Student: The starting design is an antibody Fv against the plasmid stabilization protein ParE from Actinomyces ruminicola. How does it sit?

Target: MYQVVVLQSVRKTMSAINAQLINELNAPEAADRLTEAIIRTVDSLSTMPYRHPVYRPSRSLRHEYRYARARSHLVFYRIDQAEQVVTVTHIVHSSRDLDSHLD

Starting design: VH: EVQLLESGGGVVQPGGSLRLSCAASGFTLSDFEMNWVRQAPGRGLEWVSAIDASGGNTYYADSVKGRFTISRDNSKNTLYLQMNSLRAEDTAVYYCAKEPEIGRSGSEEIDTDYWGQGTLVTVSS VL: DIVMTQSPLSLPVTPGEPASISCRSSQSLLGSDGGSSVDWYLQKPGQSPQLLIYLTSIRASGVPDRFSGSGSGTDFTLKISRVEAEDVGVYYCMQIGYDSDTFGQGTRLEIK

Backbone model:
């Protein structure tokens, strides 16, 4: 079992997405559906975190990132095998330029 | 291996009720969002309902809201759709579907989604 | 609910030729900076639907690279660079950015 660590920047991103869906888009059920999907996806990374694809960027990145789907968003993470820690680093909408959001 | 098997379809009169079941194997049903999708004969796909993994939230298409209820029984690894106040336009093959996941099994392949074979509901007088 | 409009609804194609299917949503799903996403499904004759492309552009496991998806906002496209006989079936887009999921009407691809 891996310990799953979520960066504070990710927690802020989750709050911002939720606020946008509720307040700007008037889509509270969509906010609930997405939030549940993200939390469930993050929690699932405690087991078999190598099962998800490695992100293959168009440019060199400093870290090897893996990603999992949560509805319309991707959850990016790194694995520290030695420490048995998964670090969730980014939540990015799948339509955005992924290379510009990583590193 | 992931399998989904729908059952409980049949012929019913307008205003009647049916309960559909979807038996899941090869995965823990409560780990995923589960969906019902229907297809009227000779027609396209129509999303019907979803239940989130925790079971706390359920979602419905406008066409069925108030008449259909999605639920699940984790001890039986089974998804349900209770259909009340059935109408002729509810006639369709009903599929259950597991939300897609991104991943690699012990093999090199990535499994993404699974659908059952469907069960036919006919609403006719 | 969001309406997804596909075109064309019928697509006869000569084997080896390209094909393109459009899908348009009635409104943008997540606002200007979030965009919207679609999944694409193929239903081959006599079969259940199967995922082809997810999140607009990512191919599902086992899908040949002749299939590609693109789009953002309200407009999405599925392309097949060279149609083969096994590609026959009905193609559906489905939006996944709102409270309910919504399929397009379907595009029937046939070999002429």
């Amino acid at each position: 079992m891996y310990q799953v660590v979520v960066l504070q920047s990710v927690r802020k991103t989750m709050s911002a997405i939720n606020a946008q869906l509720i307040n700007e888009l008037n889509a509270p059920e969509a906010a609930d559906r997405l939030t549940e999907a993200i939390i469930r996806t993050v929690d699932s990374l405690s087991t078999m975190p190598y099962r998800h694809p490695v992100y293959r960027p168009s440019r060199s990145l400093r870290h090897e990132y893996r990603y999992a789907r949560a509805r319309s968003h991707l959850v990016f993470y790194r694995i520290d095998q030695a420490e048995q820690v998964v670090t969730v680093t980014h939540i990015v909408h799948s339509s955005r330029d992924l290379d510009s959001h990583l590193d | 291996e992931v399998q989904l098997l729908e059952s409980g379809g049949g012929v019913v009169q307008p205003g009647g009720s049916l309960r559909l079941s979807c038996a899941a194997s090869g995965f823990t049903l409560s780990d995923f969002e589960m969906n019902w999708v229907r297809q009227a004969p000779g027609r396209g796909l129509e999303w019907v309902s979803a239940i989130d993994a925790s079971g706390g939230n359920t979602y419905y298409a406008d066409s069925v809201k108030g008449r259909f209820t999605i639920s699940r029984d984790n001890s039986k690894n089974t998804l349900y759709l209770q259909m009340n106040s059935l109408r002729a336009e509810d006639t369709a093959v009903y599929y259950c579907a597991k939300e897609p996941e991104i991943g690699r099994s012990g093999s090199e392949e990535i499994d993404t989604d699974y659908w059952g074979q469907g069960t036919l509901v006919t609403v006719s007088s | 609910d969001i309406v997804m409009t596909q075109s064309p609804l019928s697509l006869p194609v000569t084997p080896g030729e390209p094909a393109s299917i459009s899908c348009r949503s009635s409104q943008s799903l997540l606002g200007s900076d979030g965009g919207s996403s679609v999944d694409w499904y193929l239903q081959k004759p006599g079969q259940s639907p199967q995922l082809l492309i997810y999140l607009t552009s990512i191919r599902a496991s086992g899908v040949p690279d002749r299939f590609s998806g693109s789009g953002s906002g309200t407009d999405f496209t599925l392309k097949i660079s060279r149609v083969e006989a096994e590609d026959v079936g009905v193609y559906y887009c489905m939006q996944i950015g709102y409270d309910s999921d919504t399929f397009g009407q379907g595009t029937r691809l046939e070999i002429k």

Tutor: H: and L: mark the binder's heavy and light chains, each numbered sequentially; unprefixed residues are the target's. Acidic side chains meet target arginines: H:Glu33 and L:Asp101 pair with Arg33 and Arg71, H:Glu99 with Arg40, and L:Asp39 with Arg69. H:Ile102 and L:Leu55 add packing around Arg69. All structures and outcomes here are model predictions, untested by experiment.

Student: What does L:p.Tyr98Met/L:p.Ser100Thr do?

Tutor: The modelled interaction gets stronger, making this the current lead. In CDR-L3, L:Tyr98 only grazes the target, whereas L:Met98 makes a backbone hydrogen bond to Arg71. Position 100 brushes Arg33 either way. Flexible methionine may let the loop settle, but neither swap is isolated.

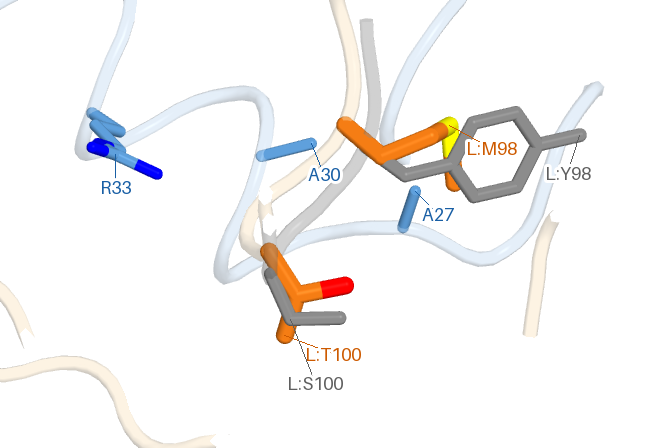
L:p.Tyr98Met/L:p.Ser100Thr near Ala27, Ala30 and Arg33, with old side chains gray, new ones orange and target residues blue. Each close-up shows one of several predicted models, with close polar atoms joined by dashes; a bond that most other predictions lack is treated as absent in the text.

Student: And H:p.Ala50Asp/L:p.Gly35Thr?

Tutor: The modelled interaction becomes far weaker. H:Ala50 lies near Arg33, and L:Gly35 hydrogen-bonds to His93 through its backbone, but the variant has no reliable pose. Either larger side chain might crowd its surroundings.

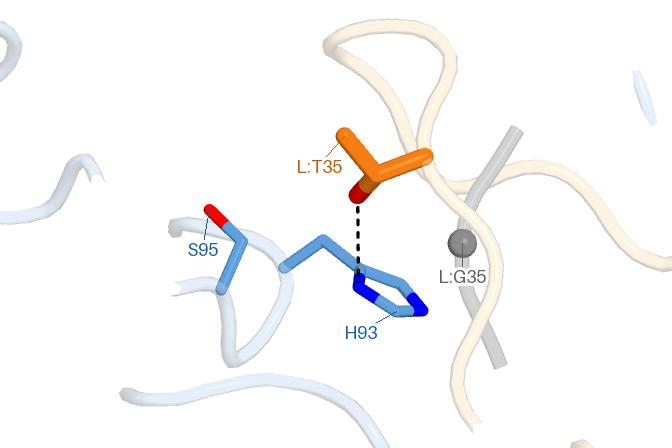
L:p.Gly35Thr with His93 and Ser95.

Student: What about H:p.Tyr59Trp?

Tutor: Modelled strength is about unchanged, so the current lead stays. In CDR-H2, tyrosine packs against Glu29 and Arg33 and hydrogen-bonds to Arg33's backbone. Tryptophan bonds to Glu29's backbone and rests against Asp32 and Arg33, apparently a fair trade, though the H:Glu33 salt bridge to Arg71 disappears.

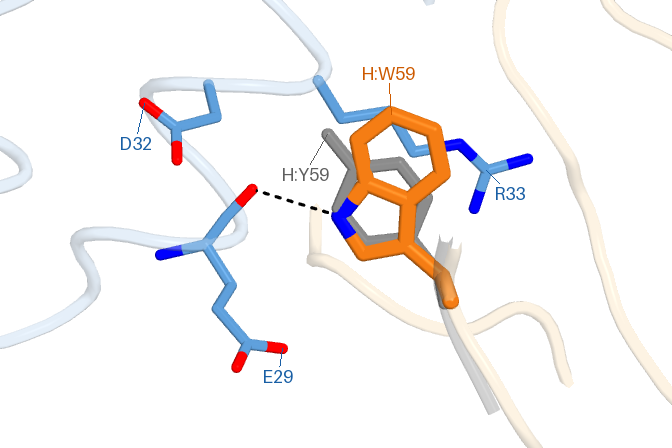
H:p.Tyr59Trp with Glu29, Asp32 and Arg33.

Student: And H:p.Tyr59Val?

Tutor: That greatly weakens the modelled interaction, leaving the pose uncertain. Valine has neither the broad ring nor the hydrogen-bond donor that tyrosine and tryptophan offer this helix, which probably explains the difference.

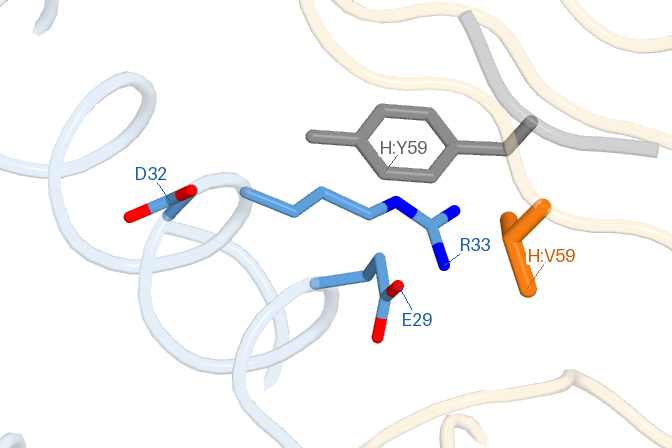
H:p.Tyr59Val with Glu29, Asp32 and Arg33.

Student: How does H:p.Tyr59Trp/L:p.Ser36Tyr fare?

Tutor: The modelled interaction is weaker, with no dependable pose. Since tryptophan alone is tolerated, suspicion falls on L:Tyr36 or the combination. L:Ser36 only skims His93 and Ser95, where a ring may not fit.

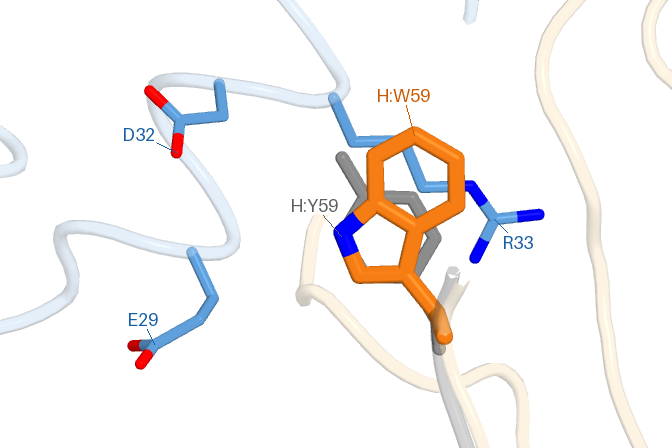
H:p.Tyr59Trp beside Glu29, Asp32 and Arg33.

Student: What happens with H:p.Phe32Tyr/H:p.Arg104Gly?

Tutor: A stronger modelled interaction makes this the current lead. Position 32 stays peripheral to Arg40, while glycine keeps CDR-H3's backbone hydrogen bond with Arg51. Elsewhere, L:Ser32 gains packing on Ile17, and H:Glu33 loses its bridge to Arg71. Removing a positive charge beside Arg51 may help, though the swaps share the credit.

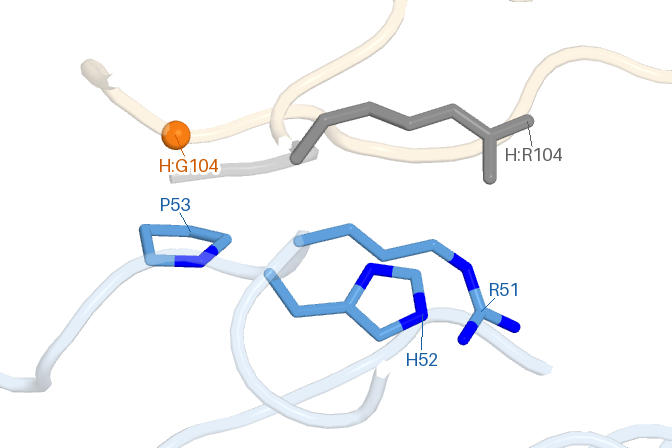
H:p.Arg104Gly with Arg51, His52 and Pro53, the old binder laid onto the new pose.

Student: And H:p.Tyr32Pro/L:p.Asp101Tyr?

Tutor: The modelled interaction weakens sharply, and no pose is trustworthy. Tyrosine cannot replace the salt bridges from L:Asp101 to Arg33 and Arg71, while proline may distort CDR-H1. Either could be responsible.

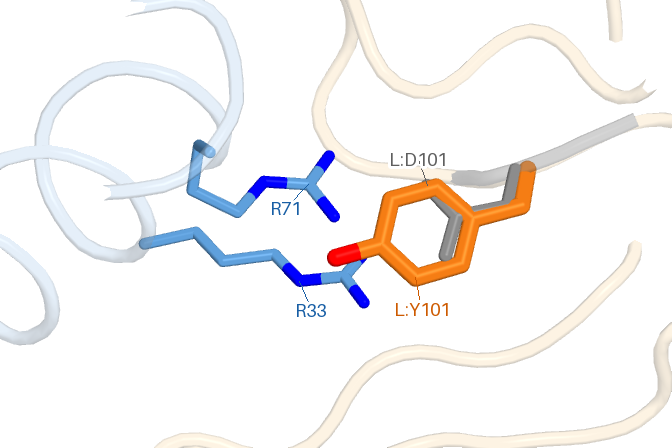
L:p.Asp101Tyr with Arg33 and Arg71, the variant laid onto the earlier design's pose.

Student: What about L:p.Ile96Trp/L:p.Asp99Val?

Tutor: This design is far weaker in the model, and its placement is unclear. In the current lead, L:Ile96 packs against Arg71 and Ser72, while L:Asp99 touches Glu29 and Ala30 and bonds to Arg33 through its backbone. Valine removes a like charge near Glu29, but bulk or altered loop shape may outweigh that.

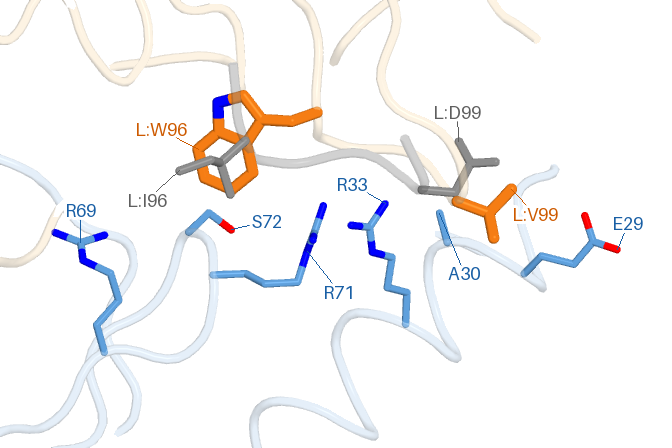
L:p.Ile96Trp/L:p.Asp99Val with Glu29, Ala30, Arg33, Arg69, Arg71 and Ser72.

Student: And H:p.Tyr59Phe/L:p.Ser36Gln?

Tutor: Much weaker is the prediction, without a settled pose. Phenylalanine keeps the ring but lacks the hydroxyl that bonds to Arg33's backbone. That fits a need for a donor, although glutamine crowding His93 and Ser95 could also explain it.

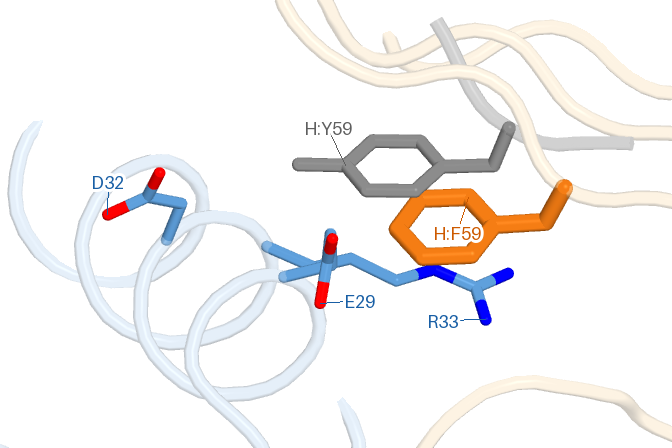
H:p.Tyr59Phe with Glu29, Asp32 and Arg33.

Student: What does L:p.Asp33Arg do?

Tutor: It makes the modelled interaction far weaker. This CDR-L1 aspartate hydrogen-bonds to His93's backbone and forms a salt bridge with Arg96. Arginine yields no credible pose, plausibly because attraction to Arg96 turns into repulsion.

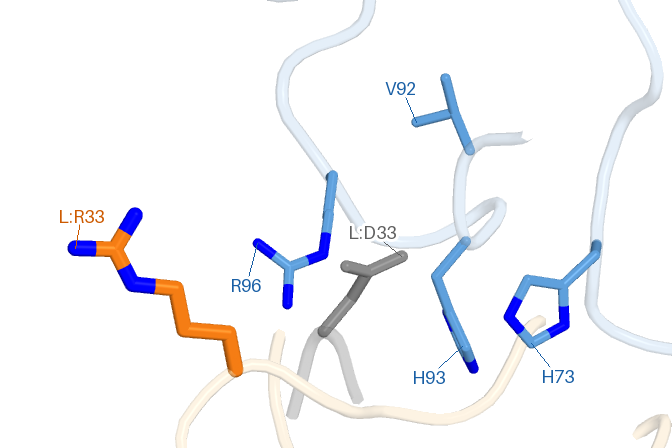
L:p.Asp33Arg with His73, Val92, His93 and Arg96.

Student: How about H:p.Asp31Ser?

Tutor: The modelled interaction strengthens, and this becomes the current lead. Both residues make only glancing contact with Arg40 from CDR-H1, so local contacts don't explain the gain. H:Ser107 now packs against Arg51, suggesting an indirect effect.

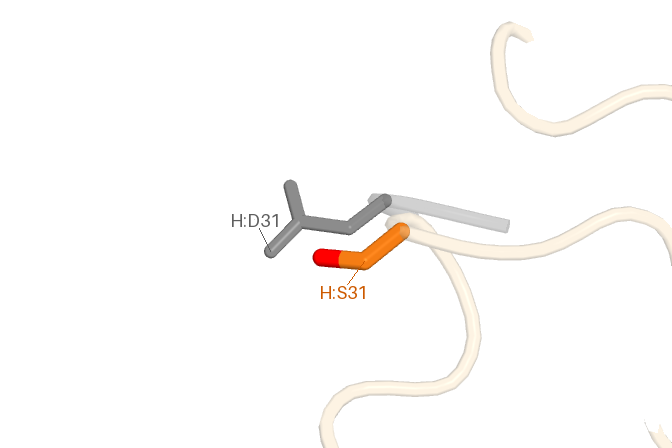
H:p.Asp31Ser, with no target residue close enough to be drawn.

Student: And L:p.Ile96Phe/L:p.Gly97Phe?

Tutor: Modelled strength drops steeply. L:Phe96 keeps the packing on Ser72 and adds contacts with Arg71, and L:Phe97 reaches Leu25. However, CDR-H3 loses packing from H:Glu101 on His52 and from H:Ser107 and H:Ile110 on Arg51. The rings may gain their contacts at the heavy chain's expense.

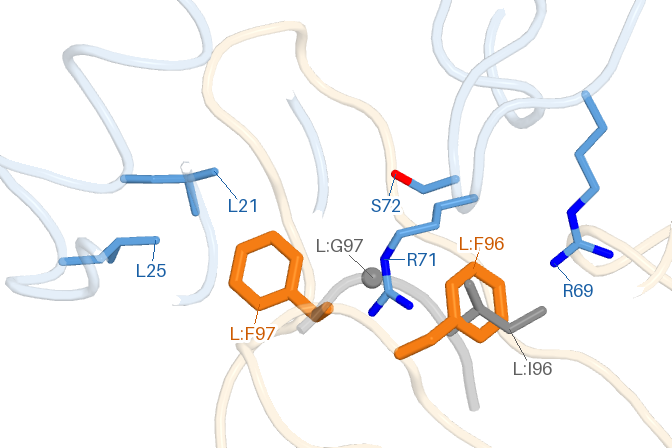
L:p.Ile96Phe/L:p.Gly97Phe with Leu21, Leu25, Arg69, Arg71 and Ser72.

Student: What about H:p.Ser54Thr/L:p.Ser37Arg?

Tutor: The modelled interaction gets much weaker. L:Arg37 keeps serine's hydrogen bond to Ser94 but brings positive charge close to Arg69. The pose shifts: position 54 goes from brushing Glu36 to packing on Ser44, and H:Glu33 trades its bridge to Arg33 for one to Arg71. Repulsion is a plausible cause, though not isolated.

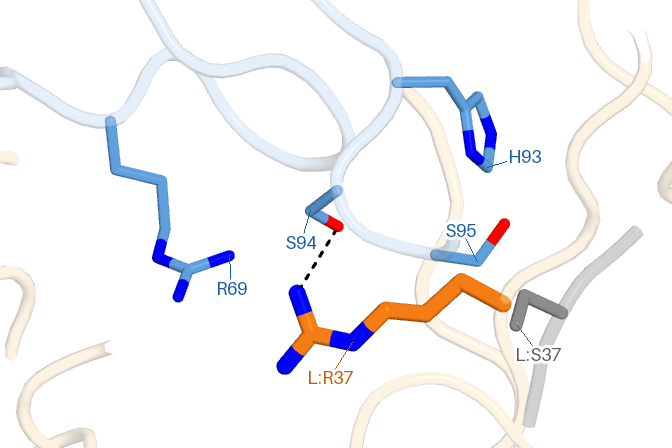
L:p.Ser37Arg with Arg69, His93, Ser94 and Ser95, the old binder laid onto the new pose.

Student: And L:p.Asp33Tyr/L:p.Thr100Val?

Tutor: This pair leaves the modelled interaction far weaker and the pose unresolved. Tyrosine, like arginine, cannot supply the salt bridge to Arg96. L:Thr100 only grazes Arg33 and Arg71, so losing the aspartate seems likelier to matter, though valine may contribute.

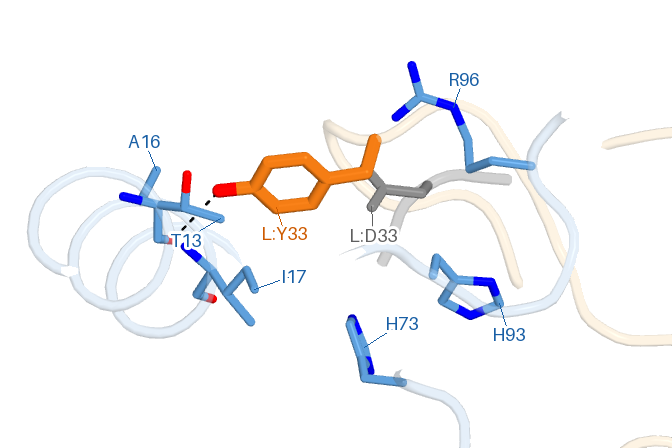
L:p.Asp33Tyr with Thr13, Ala16, Ile17, His73, His93 and Arg96.

Student: How does H:p.Glu101Thr fare?

Tutor: The modelled interaction weakens. This CDR-H3 glutamate pairs with Arg51 and packs on His52, whereas short, neutral threonine holds no lasting contact. Packing on Arg40 and Arg51 is lost elsewhere too, suggesting that the glutamate steadies the area.

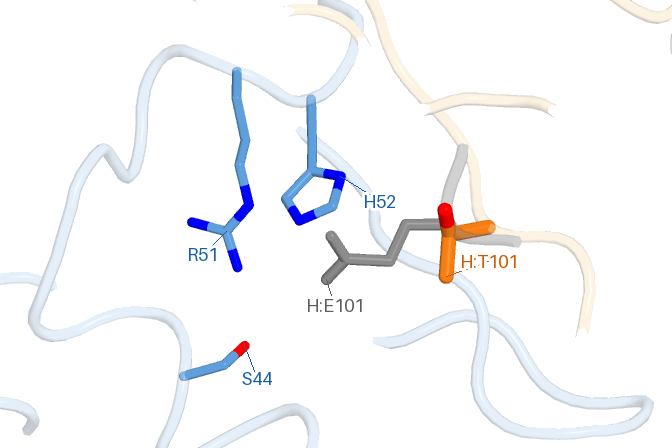
H:p.Glu101Thr with Ser44, Arg51 and His52.

Student: And H:p.Ala53Asn?

Tutor: The result is a far weaker modelled interaction. In CDR-H2, alanine packs on Arg40 and bonds to Glu36 through its backbone. Asparagine keeps neither contact, and CDR-H3 loses packing on Arg51 and His52. There may be room only for a small residue.

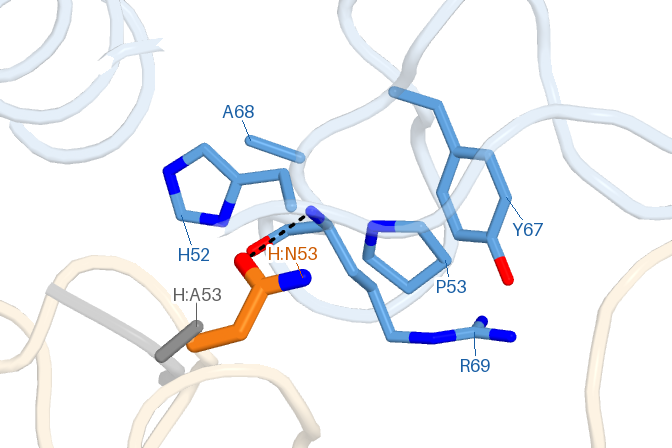
H:p.Ala53Asn with His52, Pro53, Tyr67, Ala68 and Arg69, the old binder laid onto the new pose.

Student: Which design comes out best overall?

Tutor: The one carrying H:p.Asp31Ser/H:p.Phe32Tyr/H:p.Arg104Gly and L:p.Tyr98Met/L:p.Ser100Thr. Its modelled interaction is far stronger than the starting design's, and its interface is predicted with confidence.

Final design: VH: EVQLLESGGGVVQPGGSLRLSCAASGFTLSSYEMNWVRQAPGRGLEWVSAIDASGGNTYYADSVKGRFTISRDNSKNTLYLQMNSLRAEDTAVYYCAKEPEIGGSGSEEIDTDYWGQGTLVTVSS VL: DIVMTQSPLSLPVTPGEPASISCRSSQSLLGSDGGSSVDWYLQKPGQSPQLLIYLTSIRASGVPDRFSGSGSGTDFTLKISRVEAEDVGVYYCMQIGMDTDTFGQGTRLEIK

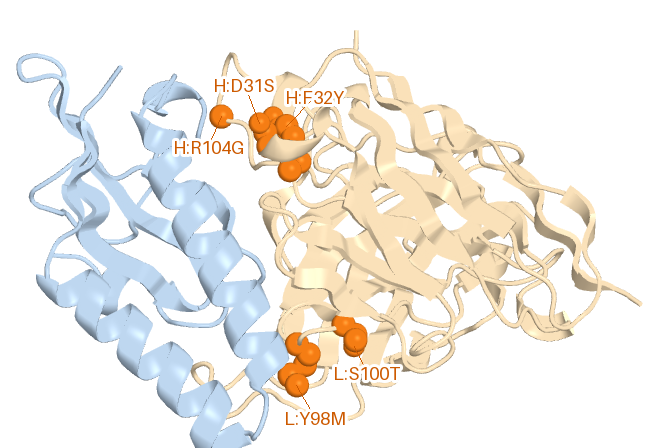
The final complex, with the target pale blue, the binder pale orange and side chains that differ from the start as orange spheres.

Student: So what does this target want from a binder?

Tutor: The predictions favor acidic side chains facing its arginines: L:Asp33 at Arg96, H:Glu101 at Arg51, L:Asp101 at Arg33 and Arg71, H:Glu33 at Arg33, H:Glu99 at Arg40 and L:Asp39 at Arg69. Only the first two are probed by single swaps. They also favor an aromatic hydrogen-bond donor at H:59 and a small residue at H:53, with H:Ile102 and L:Leu55 supplying hydrophobic packing throughout.

The predicted gains come from swaps at lightly touching positions or where the backbone does the bonding. The models argue against removing paired acids, placing positive charge near Arg96 or Arg69, and, less certainly because those swaps come in pairs, adding bulk at L:35 to L:37, L:96 or L:97.